A tryptophan on a strand, with two acidic residues close by, is the most distinctive feature of this site on a bacterial ankyrin repeat domain-containing protein. Helices and loops supply the rest of the surface.

Target sequence: MSESLNAELVKDFVYHAHADLEKIKELLEKDPGLLNASWNWGNGDWETALGAAAHMGKRDIALFLLEKGARIDIFAAAMLGKLEIVKAIIEDDPEKIHIGPHTIPLIAHAKAGGEESLQVVRFLETFQR

Starting minibinder, 73 residues: SMNHQEKVEFALEIVRRFFAFDPENEEKGLDLIIAMRKGNYARAIELSQEIKGLVTDKTLIAQIEKLISELRQ

Here is the predicted structure of the unmutated complex.
């Protein structure tokens, strides 16, 4: 199955991953190939559904996508409060603290996760010294 | 005065609050975030004015007015 079979479905999936869990469930059932598909918003601003949920702090959507097998990255890990994952990645490559997709920095993803992600926020703050 | 990254982060905070307030108009918030990420501040101002007209919470209105002010600089 191809993740890019229908561009309008990919766009809709990534768009609604910012806010609408029920739409995400509906679209994924229609085309399971959407799960890891990415959409270019323009000028190389590529985004997956998990990426959208991550910077928006949509924990329910992110967890649903991961349960379905979406590929986790540092940004979703930061939003979800996965300190061990974030710590391992940053300690391996400290420059990743400065890189954020869509002009949204890694620490902003952690902050979007709220209280459950405060330990990640505190960890990232020590590296911004 | 905010730099571009700070403006994007501020807009995200506004949009998340707007979604909680008015989930039926989520597309306006999503379009604002996309315009902000592209650096299209003229479009972002237009969308922010529209969102401001849809909300009644004084704190959120003040945040939207601050964003518009920052985008006009």
């Amino acid at each position: 199955m191809s993740e890019s079979l229908n561009a309008e479905l990919v766009k809709d999936f990534v768009y609604h991953a910012h806010a609408d869990l029920e739409k995400i469930k509906e679209l994924l059932e229609k085309d399971p190939g959407l799960l890891n598909a990415s959409w270019n918003w323009g000028n190389g601003d590529w985004e997956t559904a998990l990426g959208a949920a991550a910077h928006m702090g949509k924990r329910d959507i992110a967890l649903f996508l991961l349960e379905k097998g979406a590929r986790i990255d540092i940004f979703a890990a930061a939003m979800l409060g996965k300190l061990e994952i974030v710590k391992a990645i940053i300690e391996d490559d400290p420059e990743k603290i400065h890189i954020g997709p869509h002009t949204i920095p890694l620490i902003a993803h952690a902050k979007a996760g709220g209280e459950e992600s405060l330990q990640v926020v505190r960890f990232l703050e020590t590296f911004q010294r | 005065s905010m730099n571009h990254q700070e403006k994007v982060e501020f807009a995200l905070e506004i949009v998340r609050r707007f979604f909680a307030f008015d989930p039926e108009n989520e597309e306006k918030g999503l379009d604002l975030i996309i315009a902000m990420r592209k650096g299209n501040y003229a479009r972002a101002i237009e969308l922010s004015q529209e969102i401001k007209g849809l909300v009644t919470d004084k704190t959120l209105i003040a945040q939207i007015e601050k964003l518009i002010s920052e985008l006009r600089q």

All structures and binding effects here are computed predictions; none is measured.

At the start, binder helix 1 lies along target T103, I104 and P105 and reaches M56. Binder helix 2 faces target Y15, H18 and W41 and the acidic pair D45 and E47. Every edit is made to the binder, and each variant is built on the running best and compared with it.

## Variant 1: position 33

Introduce I33->H and what you get is a large improvement in predicted binding. On helix 2, isoleucine only grazes target H55, whereas histidine packs against it, plausibly because a flat, polar ring suits that neighbour. Binder R37 also gains a hydrogen bond to target H102, although helix 1 sheds some packing. The edit is carried forward.

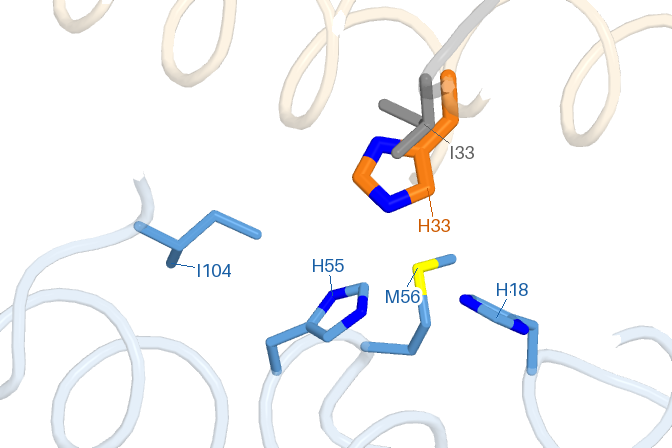
I33->H beside target H18, H55, M56 and I104, with the old side chain gray, the new one orange and target residues blue. Here and below, any dashes link polar atoms that lie close in one sampled model; the text follows the consensus of the predictions, so the two can differ.

## Variant 2: positions 4, 27 and 31

Predicted binding after H4->D/E27->W/D31->L is far worse than that of the running best. Beforehand, binder H4 brushes target T103, while binder D31 and the backbone of E27 hydrogen-bond to target Y15. The variant cannot be placed reliably, so its contacts are unknown and no single edit can be blamed.

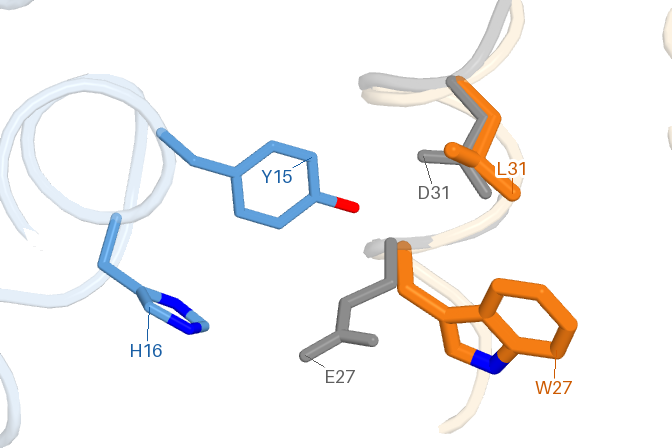
E27->W/D31->L, laid onto the earlier design's pose, near target Y15 and H16.

## Variant 3: positions 19 and 27

Variant F19->M/E27->K is predicted to be affinity-preserving. Methionine on helix 1 keeps phenylalanine's contact with target M56 but not A19, and lysine gives up most of glutamate's contact with target Y15. Those contacts appear dispensable, but with no gain the running best stands.

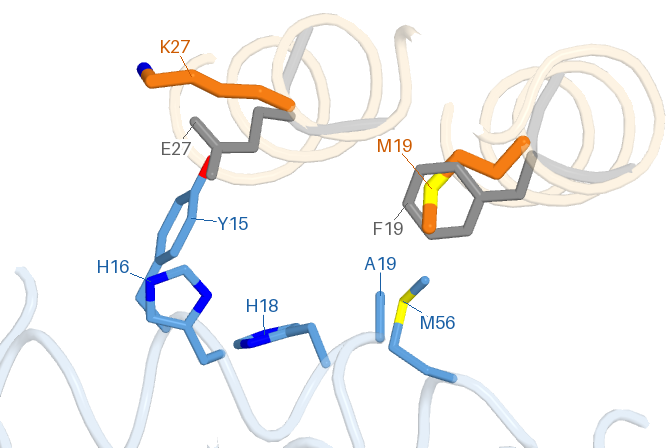
F19->M/E27->K with target Y15, H16, H18, A19 and M56.

## Variant 4: position 37

The R37->Y variant is one to drop, as it is predicted to bind far worse. On helix 2, arginine forms salt bridges with target D45 and E47 and hydrogen bonds with H18, H55 and H102. Tyrosine instead lies against target Y15, H18 and M56, and the binder shifts. A neutral ring probably cannot replace this charged anchor.

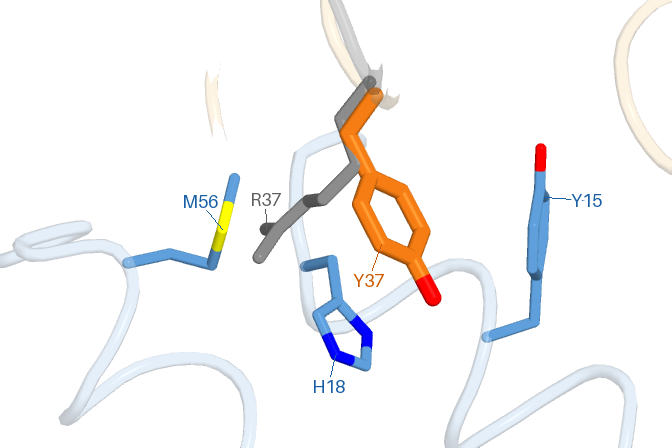
R37->Y near target Y15, H18 and M56, with the old binder laid onto the new pose.

## Variant 5: positions 8, 31 and 34

Introduce V8->N/D31->M/I34->E and predicted binding declines steeply. In the running best, these positions meet target T103, Y15 and W41, respectively. No dependable arrangement emerges for the variant. Making nonpolar contacts polar while removing a hydrogen-bonding group may explain this, but the effects cannot be separated.

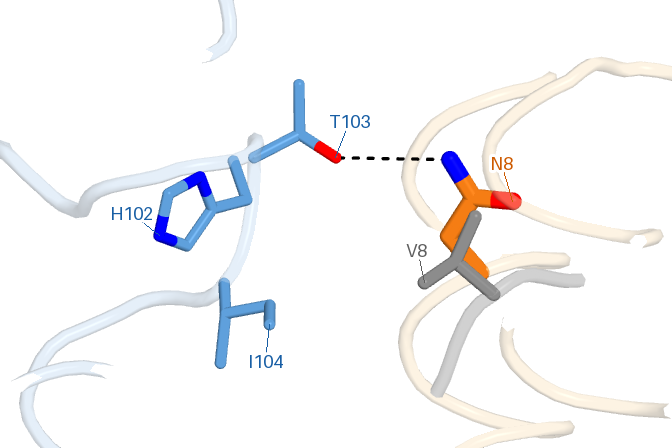
V8->N beside target H102, T103 and I104.

## Variant 6: position 5

Modelled binding after Q5->M is much worse than that of the running best. Both side chains rest on target T103 and P105, so local contacts do not explain the loss. Farther away, binder R37 loses its hydrogen bond to target H55, though that need not be the cause.

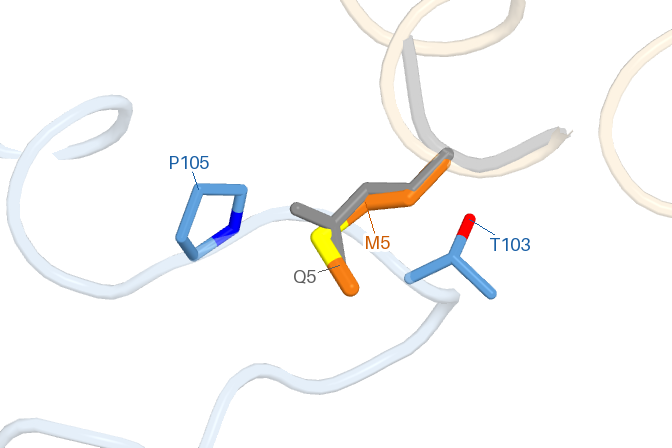
Q5->M with target T103 and P105.

## Variant 7: positions 9 and 12

Variant E9->A/L12->F is computed to be affinity-lowering. Alanine loses glutamate's packing against target P105, while phenylalanine adds target H55 and I104 to leucine's contact with M56. Binder R16 loses its hydrogen bond to the target H55 backbone. Extra contact at one position can evidently come with costs along the helix.

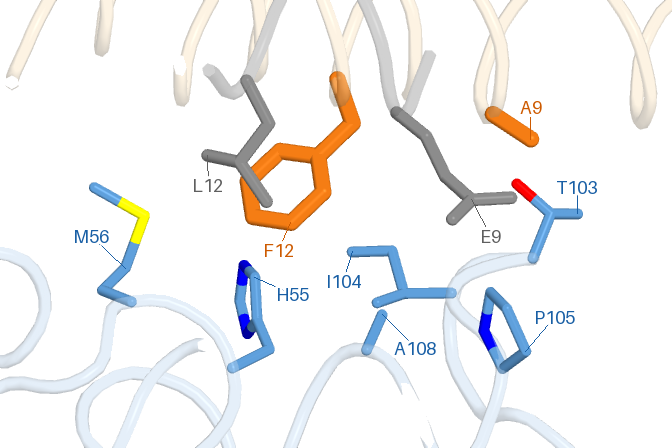
E9->A/L12->F among target H55, M56, T103, I104 and P105.

## Variant 8: positions 27 and 34

The E27->K/I34->F variant is a keeper, predicted to bind better. Isoleucine touches only target W41, whereas phenylalanine spans Y15, H18 and W41. Lysine again just skims target Y15. An aromatic ring settling among other rings is a likely explanation, although that edit is not tested alone. Both edits are carried forward.

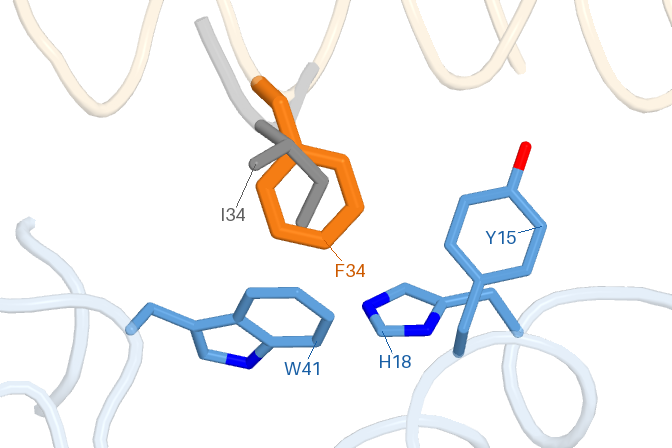
I34->F among target Y15, H18 and W41.

## Variant 9: positions 26 and 30

Introduce E26->F/L30->W and the result is a large decline in computed binding. Phenylalanine adds packing with target Y15 but loses glutamate's hydrogen bond to target H16. Tryptophan keeps leucine's partners and extends to target W41, while binder F34 loses target Y15 and H18. The neighbouring rings may be competing for space.

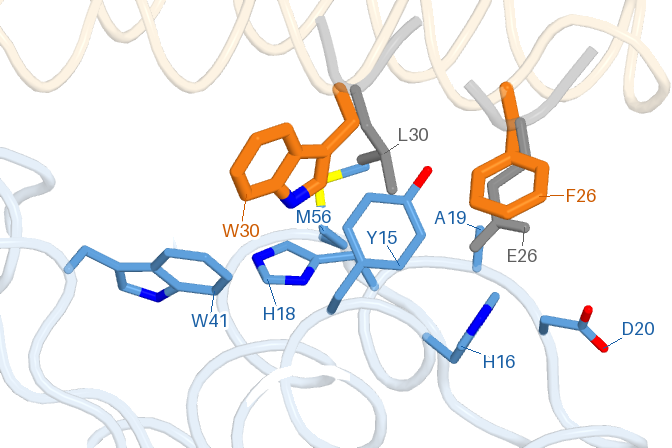
E26->F/L30->W with target Y15, H16, H18, A19 and W41.

## Variant 10: position 34

Expected binding after F34->W is far worse than that of the running best. Tryptophan still meets target Y15, H18 and W41, but binder R16 and E26 lose their hydrogen bonds to the target. The larger ring perhaps fits only by disturbing the rest of the interface.

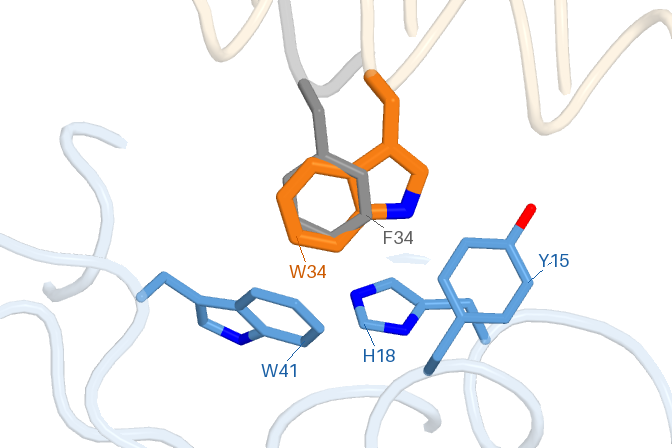
F34->W beside target Y15, H18 and W41.

## Variant 11: position 15

Variant V15->L is predicted to be affinity-lowering. Valine on helix 1 lightly touches target M56, and leucine finds no lasting partner. Binder R16 also loses target M56, and binder Q5 and V8 lose target T103, suggesting an indirect effect on how the helix sits.

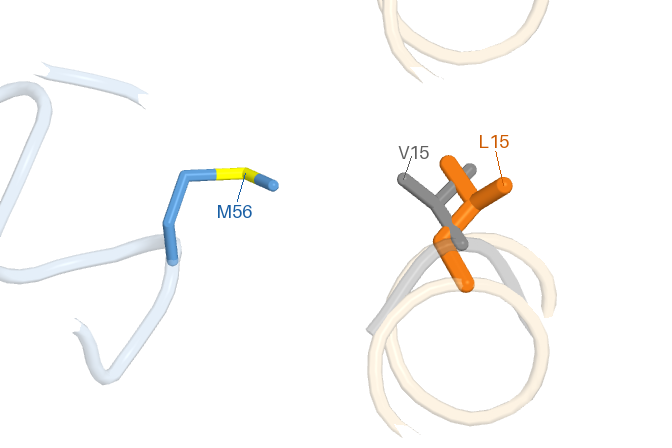
V15->L near target M56.

## Variant 12: positions 15 and 34

The V15->W/F34->L variant is dropped, with much weaker predicted binding. Tryptophan reaches target M56 and K58, but helix 1 loses packing at target T103 and I104. Leucine retains target Y15 and W41 and misses H18. Either edit could be responsible.

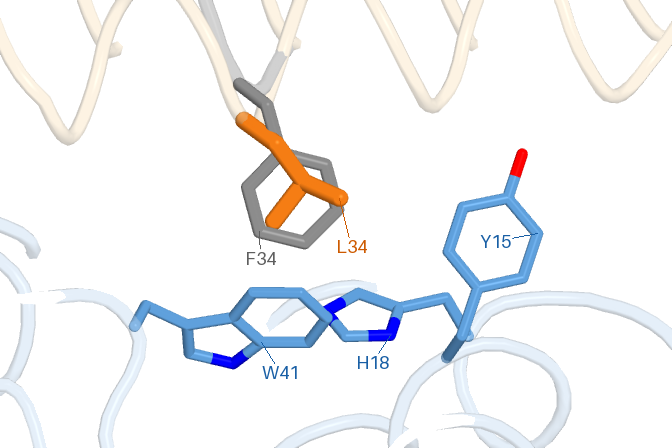
F34->L with target Y15, H18 and W41.

## Variant 13: positions 9, 19 and 26

Introduce E9->V/F19->M/E26->N and you get an improvement in modelled binding. Valine covers the same nonpolar target residues as glutamate, P105 and A108, and methionine keeps target M56 while releasing A19. Asparagine forgoes a hydrogen bond to target H16 but removes a negative charge near target D20. Shedding poorly placed charges may be the benefit, though no edit is isolated. All three are carried forward.

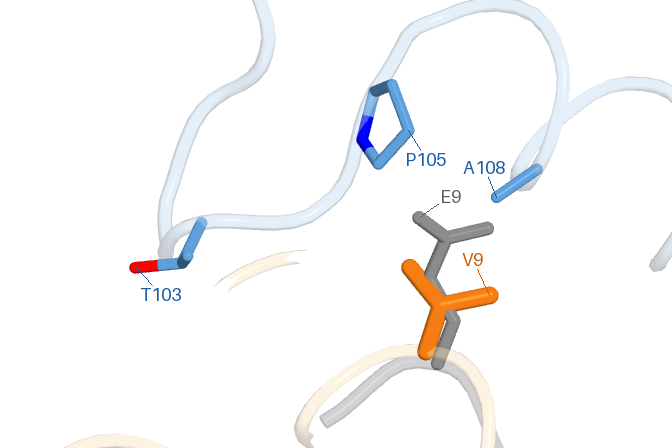
E9->V beside target T103, P105 and A108.

## Variant 14: positions 12 and 30

Predicted binding after L12->P/L30->P falls far below that of the running best. Binder position 12 loses target I104, and position 30 keeps target Y15 but loses H18 and M56. Proline lacks the backbone hydrogen-bond donor a helix needs, so both helices probably suffer too.

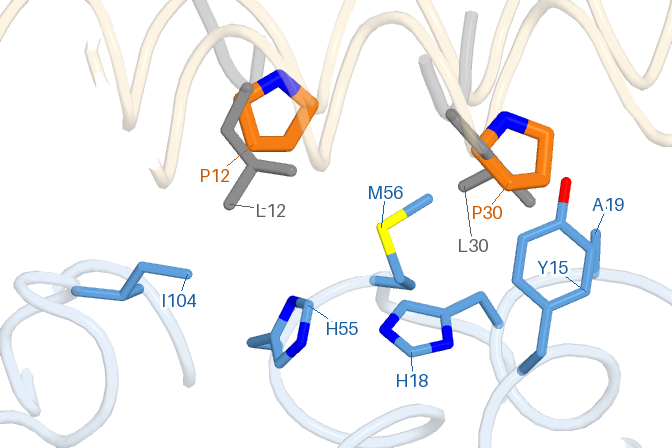
L12->P/L30->P with target Y15, H18, M56 and I104.

## Variant 15: positions 27, 34 and 37

Variant K27->I/F34->I/R37->D is modelled as strongly affinity-lowering. Binder position 27 stays at the fringe of target Y15, and isoleucine at 34 loses target H18. Aspartate still hydrogen-bonds to target H102, but replaces the salt bridges with a negative charge beside target D45. Repulsion and reduced packing may both contribute.

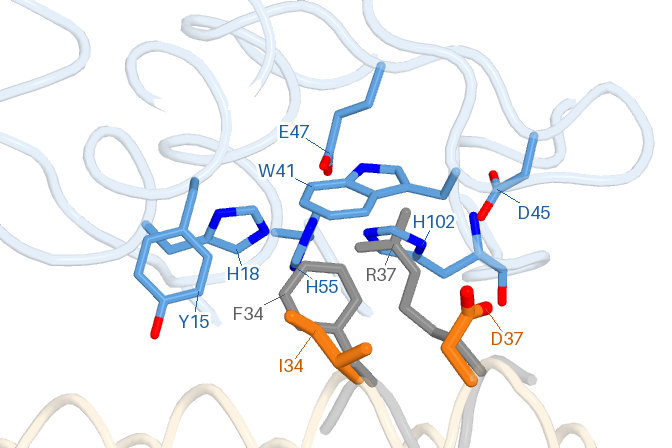
F34->I/R37->D among target Y15, H18, W41, D45, E47 and H102.

## Variant 16: position 15

The V15->K variant is set aside, since it is expected to bind far worse. Lysine packs against target M56, which valine hardly reaches, while binder L30 loses that contact. Bringing a charge to a nonpolar surface may be costly, though the contacts say little about why the loss is so large.

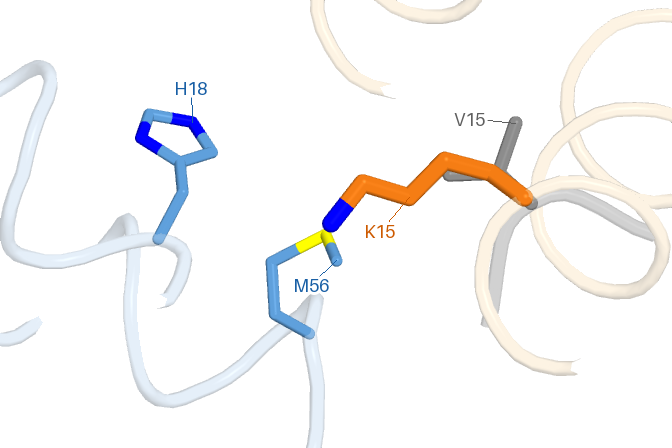
V15->K near target H18 and M56.

## Variant 17: positions 9 and 30

Introduce V9->E/L30->I and predicted binding declines. Glutamate keeps valine's contacts with target P105 and A108. Isoleucine holds target Y15 and H18 but trades M56 for A19. The restored charge, the altered branching or both could account for the result.

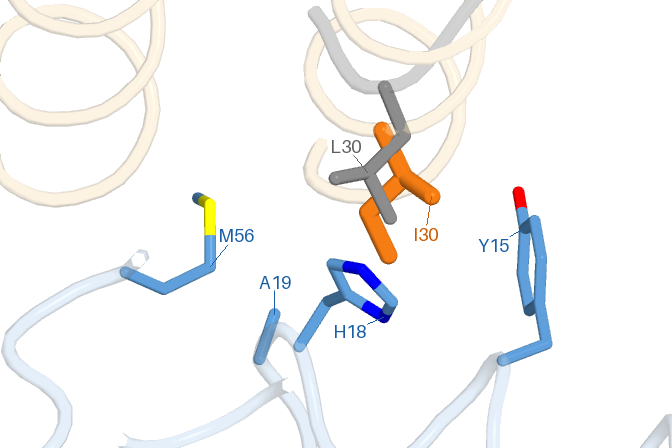
L30->I beside target Y15, H18, A19 and M56.

## Variant 18: positions 8 and 34

Computed binding after V8->Q/F34->V is much worse than that of the running best. Glutamine loosens the contact with target T103, and valine at 34 meets target Y15 and W41 but not H18. Leucine and isoleucine miss that histidine too, although each comparison includes other edits.

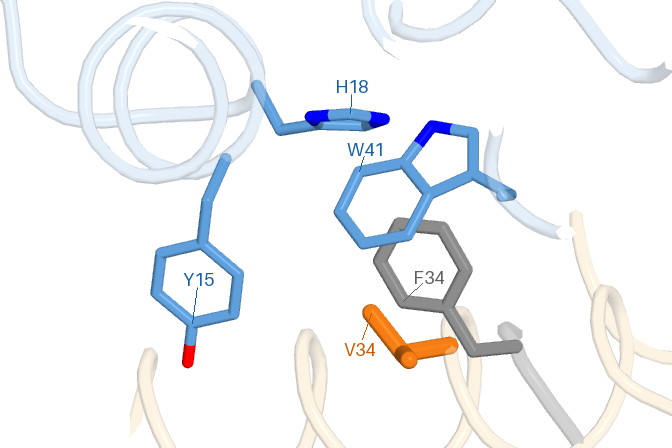
F34->V with target Y15, H18 and W41.

## Variant 19: positions 5, 12 and 37

Variant Q5->V/L12->M/R37->K is predicted to be affinity-lowering. Valine keeps target T103 and P105, and methionine adds target H55 to I104. Lysine preserves the salt bridge to target D45 but loses arginine's links to E47, H55 and H102. Charge alone may not replace arginine's broad hydrogen-bonding group, though the other edits could contribute.

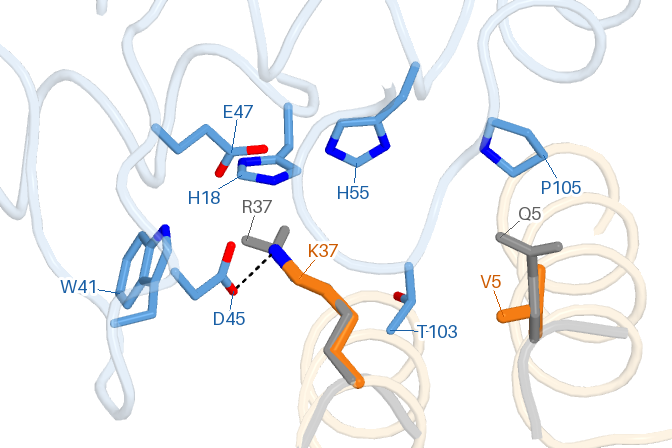
Q5->V/R37->K with target D45, E47, H55, T103 and P105.

## The overall best

Variant 13 is the overall best and is predicted to bind far better than the start. It carries E9->V/F19->M/E26->N/E27->K/I33->H/I34->F, and its interface is modelled with confidence.

Final sequence: SMNHQEKVVFALEIVRRFMAFDPENNKKGLDLHFAMRKGNYARAIELSQEIKGLVTDKTLIAQIEKLISELRQ

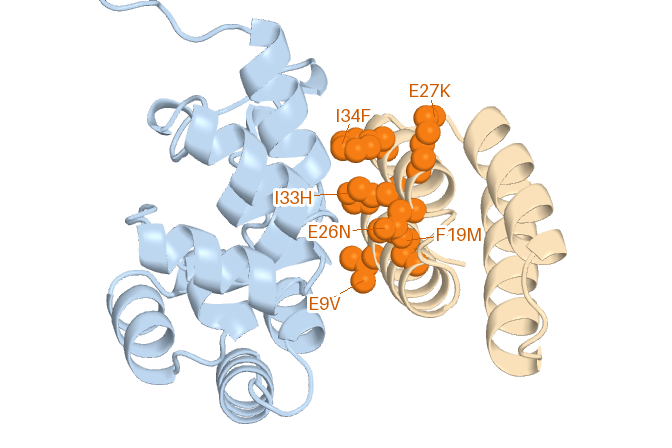
The final complex, with the target pale blue, the binder pale orange and side chains that differ from the start as orange spheres.

## What this target wants

On binder helix 2, the predictions favor arginine at 37, pairing with target D45 and E47 and hydrogen-bonding to nearby histidines. They favor histidine at 33 against target H55, the only gain traced to a single edit. Phenylalanine at 34 appears best sized for target Y15, H18 and W41, with leucine at 30 beside it covering target Y15, H18 and M56.

On binder helix 1, the favored design places Q5, V8, V9 and L12 along the target surface from T103 to A108, and binder R16 and M19 against target M56. Modest nonpolar side chains seem to suit 8, 9 and 12, although that evidence comes from combined edits. Single edits support keeping glutamine at 5 and valine at 15.

The predictions argue against replacing arginine at 37, using tryptophan at 34 or lengthening the side chain at 15. With less certainty, they also disfavor aliphatic residues at 34, extra bulk at 30, negative charge near the target's acidic residues and proline within either helix.